Designing a nanobody against bacterial glutaredoxin

The target, a bacterial glutaredoxin: MKPVKMYCTSYCPFCSMASRLLNSKGIDYEEINLDGKPEEKAELIQKTGHMTVPQIFIGNEFIGGYQELAALDASGQLDNKLNN

The starting nanobody, numbered sequentially along its chain: DVQLVESGGGLVQAGGSLRLSCAASGFTFGDSIMYWGRQAPGKGREWVSGIDGRTGFIAYASSVKGRFTISRDNAKNTLYLQMNNLKPEDTALYYCAKAVLEIRGGEYVALIDYWGQGTQVTVSS

All structures and outcomes here are computed predictions, not measurements.

The first variant is G50M/A99L/Y108F. In the starting nanobody, the initial baseline, Gly50 in CDR2 grazes target Met17. In CDR3, Ala99 meets target Phe14, while Tyr108 touches target Thr52 and hydrogen-bonds to target His50, Met51 and Glu68. Could these replacements cost the binder some grip?

Result: Yes, the predicted grip loosens greatly. No reliable binding pose emerges, and no single replacement can be blamed.

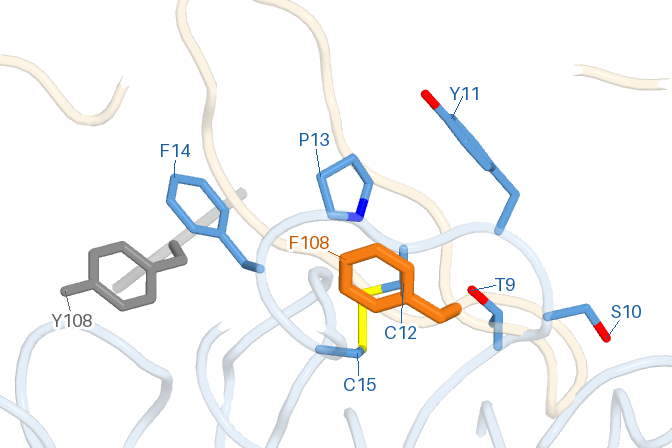
Y108F overlaid on the baseline pose, with target Tyr11, Pro13 and Phe14 (old side chain gray, new orange, target blue). These views use one predicted model apiece and draw its polar contacts as dashes; a bond that most other predictions lack is treated as absent in the text.

Nanobody Tyr35 in CDR1 rests on target Pro13, while Gly50 and Arg54 in CDR2 brush target Met17 and Gln67, respectively. Does Y35F/G50F/R54K lose or gain affinity?

Result: It loses a great deal of predicted affinity and cannot be placed reliably. Both variants so far enlarge Gly50, a suspect that neither isolates.

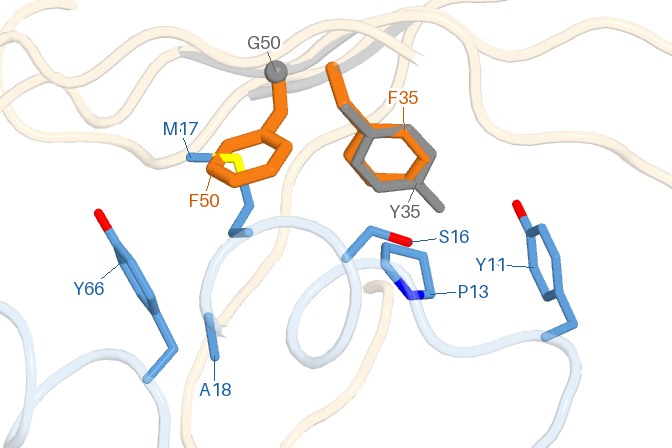
G50F and Y35F overlaid on the baseline pose, with target Pro13 and Met17.

In CDR3, Ala99 and Leu111 touch target Phe14, and Glu107 lies against target Gly49 and His50. Is it correct that A99E/E107L/L111W outperforms the baseline?

Result: Yes, it is predicted to bind better and becomes the baseline. Glu99 meets target Pro13, Leu107 touches target Gly49, and Trp111 covers target Phe14 and Thr52 while hydrogen-bonding to the backbone of target Val53. Nanobody Ile33, Leu101 and Val109 give up some contact. The credit cannot be divided among the replacements.

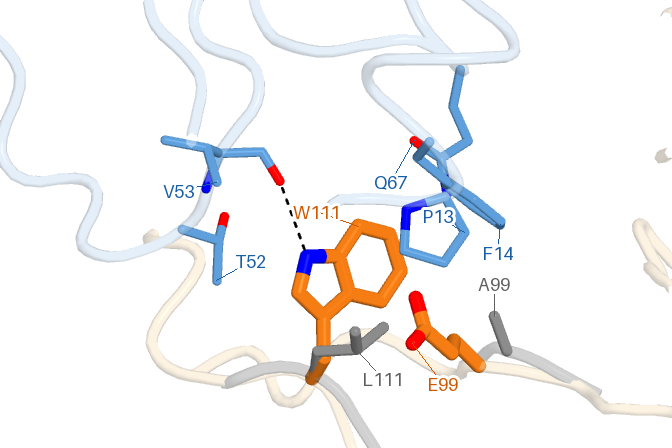
L111W and A99E with target Pro13, Phe14, Thr52 and Val53.

F57Y/L107E/W111D alters the new Leu107 and Trp111, along with CDR2's Phe57, which lies on target helix residues Met17, Arg20 and Leu21. Does it improve or spoil binding?

Result: It spoils predicted binding badly, leaving no dependable pose. Every replacement adds polarity at a packing site, but their separate effects are unresolved.

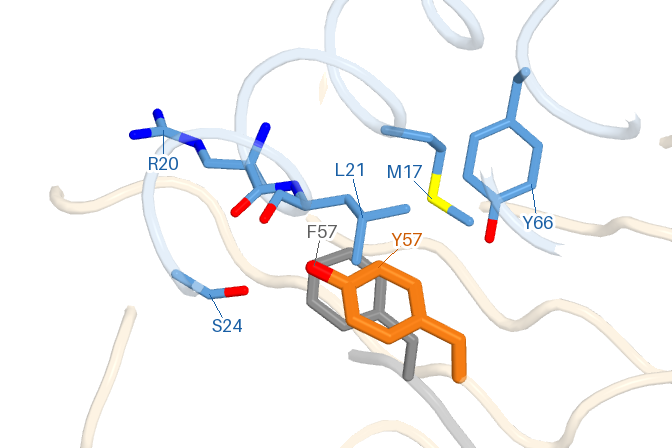
F57Y with target Met17, Arg20 and Leu21.

Nanobody Leu107 sits against Gly49 in a target loop. How does L107Q alter recognition?

Result: Predicted recognition worsens sharply. Gln107 finds no lasting contact, nanobody Tyr108 loses its backbone hydrogen bonds to target His50 and Met51, and Leu101 leaves target Thr52. Nonpolar leucine may seat this stretch of CDR3 better than glutamine.

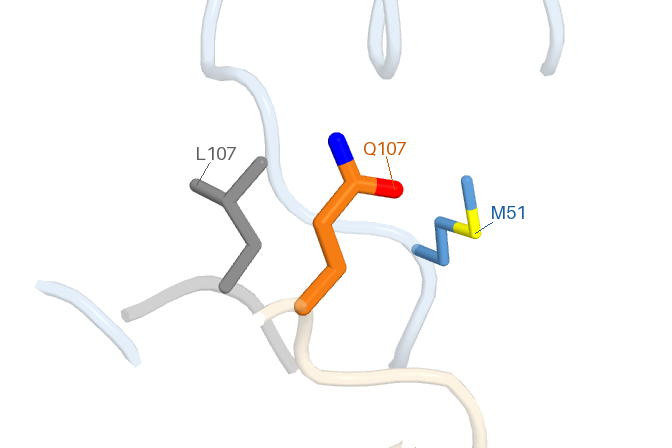
L107Q with target Met51, the baseline overlaid on the variant's pose.

L107S puts a small hydroxyl side chain where leucine meets target Gly49. Can it be regarded as beneficial?

Result: No, it is predicted to be highly detrimental. Ser107 only skims target Gly49 and His50, Tyr108 loses its backbone bond to target His50, and Glu99 leaves target Pro13. Again, a polar residue seems to support the loop poorly.

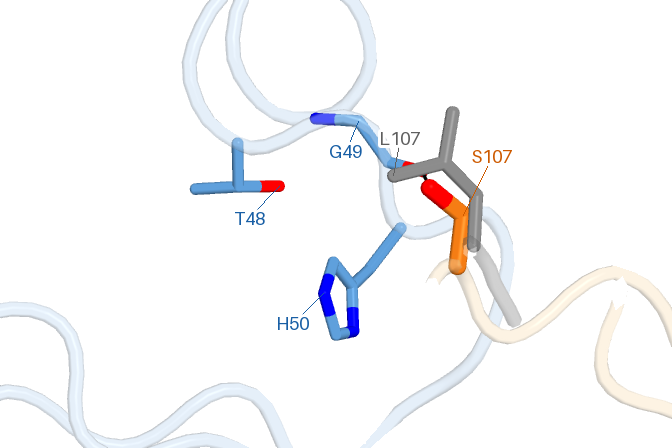
L107S with target Thr48, Gly49 and His50.

Nanobody Gly50 makes only glancing contact with target Met17. Could G50L cost the binder some grip?

Result: Yes, the modelled grip loosens drastically, with no credible pose. Enlarging this glycine is damaging by itself, perhaps because there is no room for a bulky side chain.

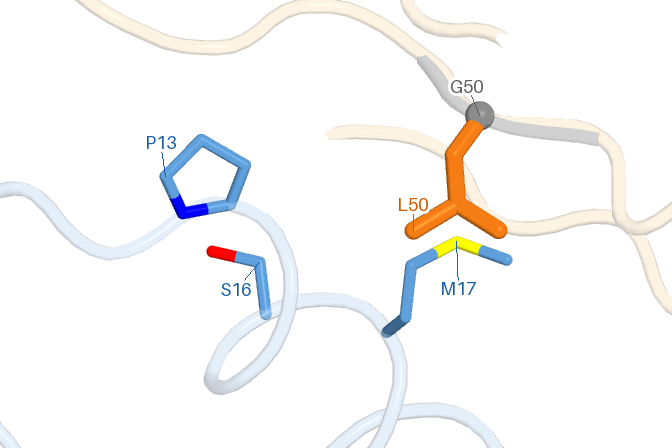
G50L overlaid on the baseline pose, with target Pro13, Ser16 and Met17.

Nanobody Phe57 covers target Met17, Arg20 and Leu21, Val109 brushes target Met51 and Thr52, and Trp111 engages target Phe14, Thr52 and Val53. Does F57L/V109L/W111M lose or gain affinity?

Result: It loses heavily in predicted affinity, and its placement is uncertain. All the new residues are nonpolar, so hydrophobicity alone appears insufficient.

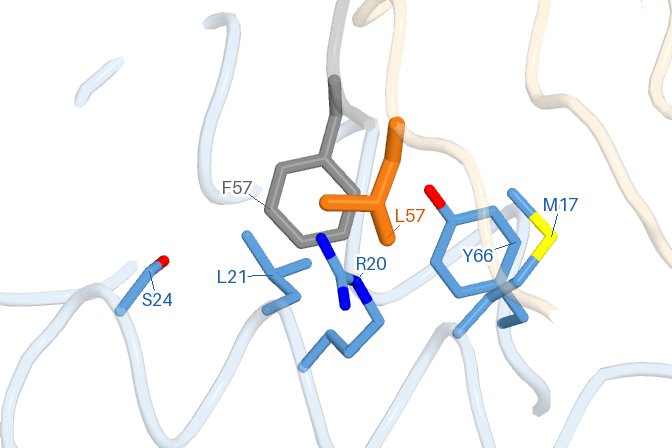
F57L with target Met17, Arg20 and Leu21.

G50V puts a compact, branched residue where the nanobody's glycine grazes target Met17. Is it correct that this variant outperforms the baseline?

Result: No, it is predicted to underperform severely, with no trustworthy pose. Even valine may be too large, or the backbone may need glycine's flexibility.

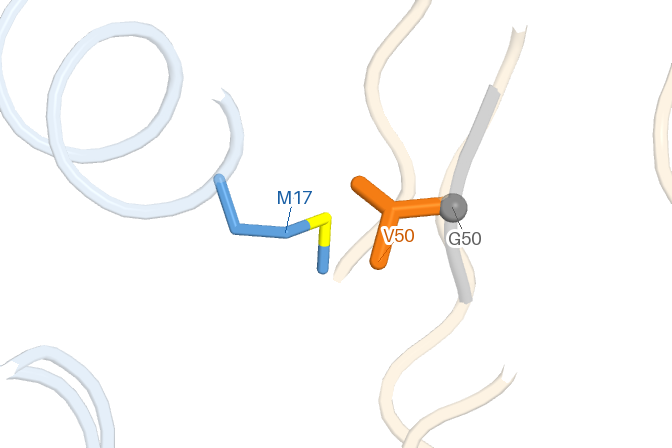
G50V overlaid on the baseline pose, with target Met17.

In CDR3, Leu101 touches target Thr52, Leu107 touches target Gly49, and Tyr108 bonds to target His50, Met51 and Glu68. Does L101S/L107S/Y108F improve or spoil binding?

Result: It greatly spoils predicted binding. The serines make only faint contact, and Phe108, lacking tyrosine's hydroxyl, shifts onto target Leu34, Lys41, Ile45, Met51 and Val53 without the former hydrogen bonds. L107S is harmful alone, so the others' share is unclear.

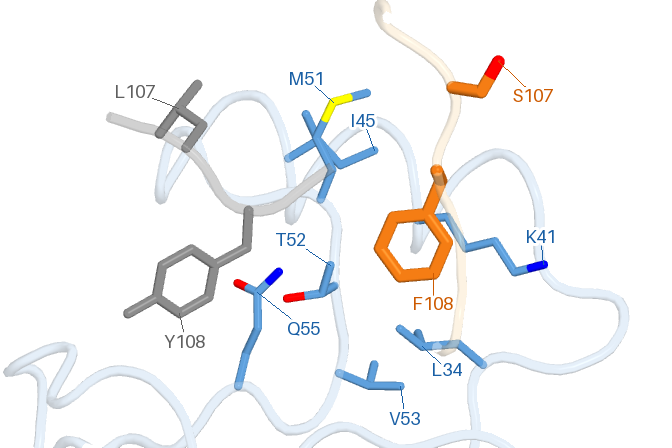
Y108F and L107S with target Leu34, Ile45 and Met51, the baseline overlaid on the variant's pose.

Nanobody Tyr35 leans on target Pro13. How does Y35G alter recognition?

Result: Computed recognition worsens greatly. Gly35 holds no stable contact, and framework Tyr95 loses its hydrogen bond to target Tyr11. Aromatic rings stack well on proline, and removing this one probably unsettles neighbouring contacts.

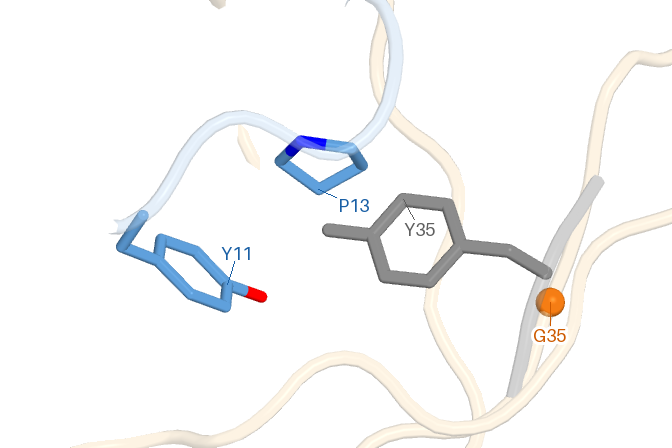
Y35G with target Tyr11 and Pro13.

Asp52 in CDR2 hydrogen-bonds to target Tyr66, Leu107 meets target Gly49, and Trp111 contacts target Phe14, Thr52 and Val53. Can D52E/L107T/W111M be regarded as beneficial?

Result: No, it is very detrimental to predicted binding. Without a reliable pose, the contacts cannot show why.

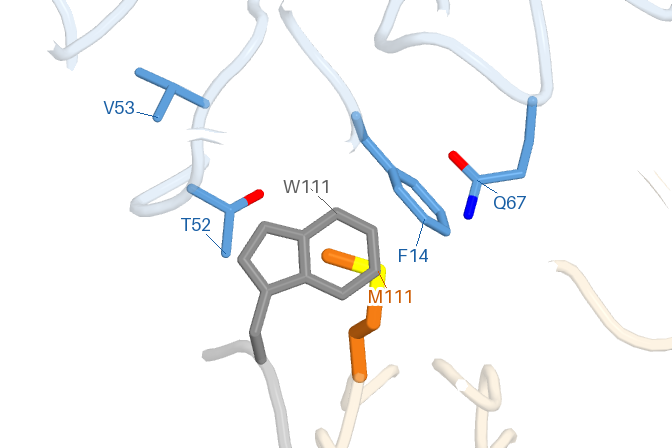
W111M overlaid on the baseline pose, with target Phe14, Thr52 and Val53.

Gly106 in CDR3 just reaches target His50. Could G106R cost the binder some grip?

Result: Yes, the predicted grip loosens, though less dramatically. Arg106 finds no steady partner, Tyr108 loses its backbone bond to target His50 and its contact with target Thr52, and Glu99 leaves target Pro13. Glycine may permit a loop shape that arginine disfavors.

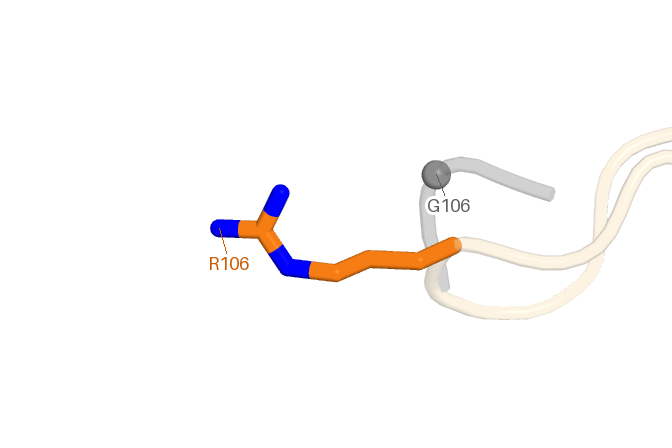
G106R, with no target residue drawn.

Nanobody Asp52 both touches and hydrogen-bonds to target Tyr66. Does D52S lose or gain affinity?

Result: It loses much of its predicted affinity, and no convincing pose remains. Serine, shorter and uncharged, probably cannot match the carboxylate as a partner for tyrosine.

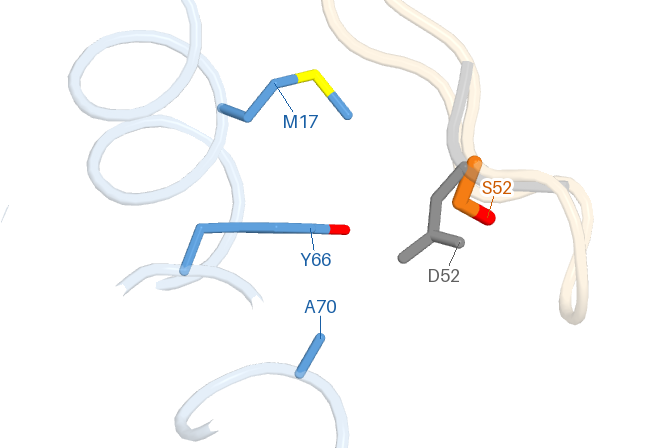
D52S overlaid on the baseline pose, with target Met17, Tyr66 and Ala70.

Nanobody Trp111 lies across target Phe14 and Thr52 and bonds to the backbone of target Val53. Is it correct that W111D outperforms the baseline?

Result: Yes, it is predicted to bind better and becomes the baseline. Asp111 only grazes those residues, but nanobody Ile33 regains target Gln67 and Leu101 regains target Phe14. Removing the large ring may let other side chains settle closer. The earlier loss with F57Y/L107E/W111D therefore probably reflects the other replacements or the combination.

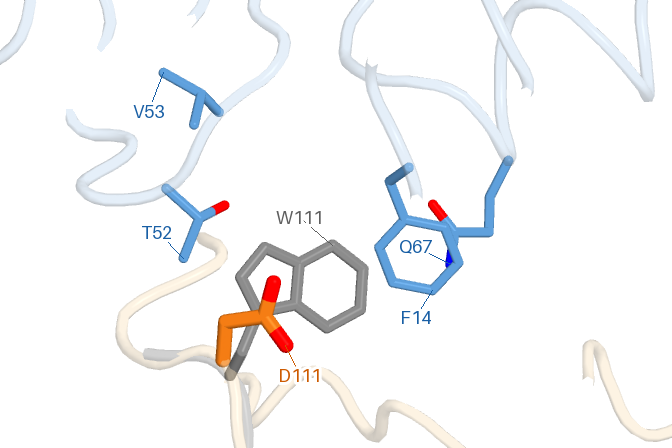
W111D with target Phe14, Thr52, Val53 and Gln67.

Nanobody Glu99 now touches target Pro13 and Phe14. Does E99D improve or spoil binding?

Result: It spoils modelled binding severely. Asp99 keeps only target Phe14, and Tyr108 loses its backbone bond to target His50, although Arg54 picks up target Gln67. The charge is unchanged, so glutamate's extra reach probably explains its advantage over aspartate.

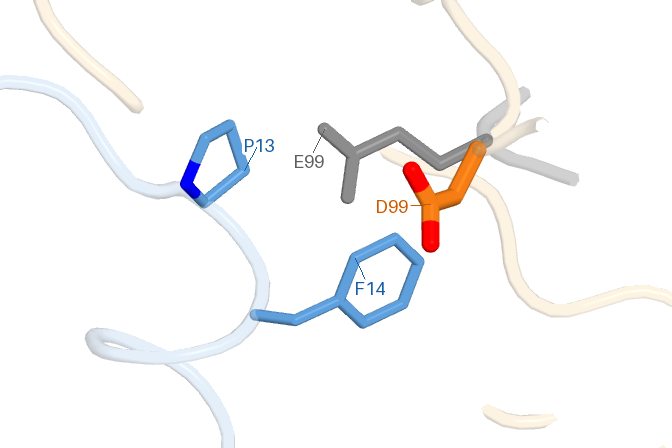
E99D with target Pro13 and Phe14.

In the baseline's CDR3, Leu107 rests on target Gly49 and His50, Val109 meets target Met51, and Ala110 skims target Thr52. How does L107E/V109T/A110P alter recognition?

Result: Predicted recognition worsens greatly. Pro110 presses on target Thr52 and Glu99 bonds to target Gln67, but Glu107 and Thr109 disengage. Glu99 also leaves target Pro13, Leu101 leaves target Phe14, and Tyr108 loses its backbone bond to target His50. Added polarity, proline's rigidity or both may unseat the loop.

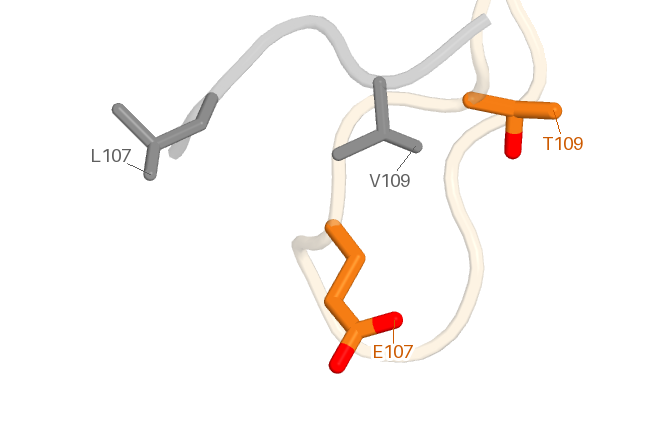
L107E and V109T, the baseline overlaid on the variant's pose, with no target residue drawn.

The best design overall carries A99E/E107L/L111D and is predicted to bind better than the start, with a confidently modelled interface: DVQLVESGGGLVQAGGSLRLSCAASGFTFGDSIMYWGRQAPGKGREWVSGIDGRTGFIAYASSVKGRFTISRDNAKNTLYLQMNNLKPEDTALYYCAKEVLEIRGGLYVADIDYWGQGTQVTVSS

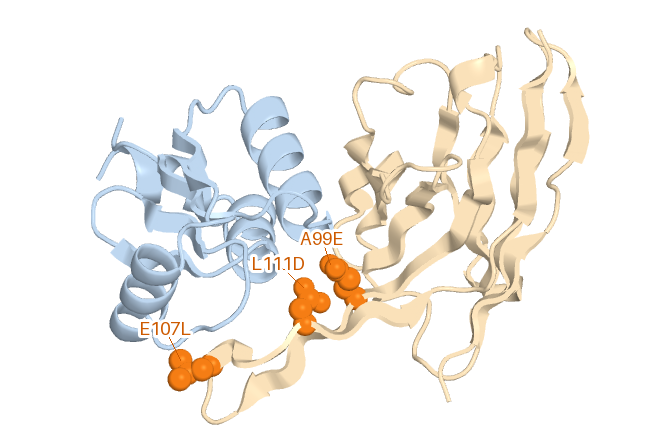
The final complex, target pale blue and nanobody pale orange, with A99E/E107L/L111D as orange spheres.

The predictions favor aromatic nanobody residues along the target helix spanning Pro13 to Leu21: Tyr35, Phe57 and framework Trp47, although only Tyr35 is tested alone. They also favor keeping the nanobody's Gly50 beside target Met17 and its Asp52 as a hydrogen-bond partner for target Tyr66.

In CDR3, they favor the long Glu99 against target Pro13 and Phe14, flexible Gly106, and nonpolar Leu107 on target Gly49 and His50. Nanobody Leu101 and Val109 add nonpolar packing, and Tyr108 supplies hydrogen bonds. Its backbone bond to target His50 disappears in many variants predicted to be weaker. At nanobody position 111, aspartate is preferred to tryptophan despite making less contact itself. The replacements to avoid in the nanobody are bulk at 50, arginine at 106, polar residues at 107, loss of the ring at 35, and shorter side chains in place of Asp52 or Glu99.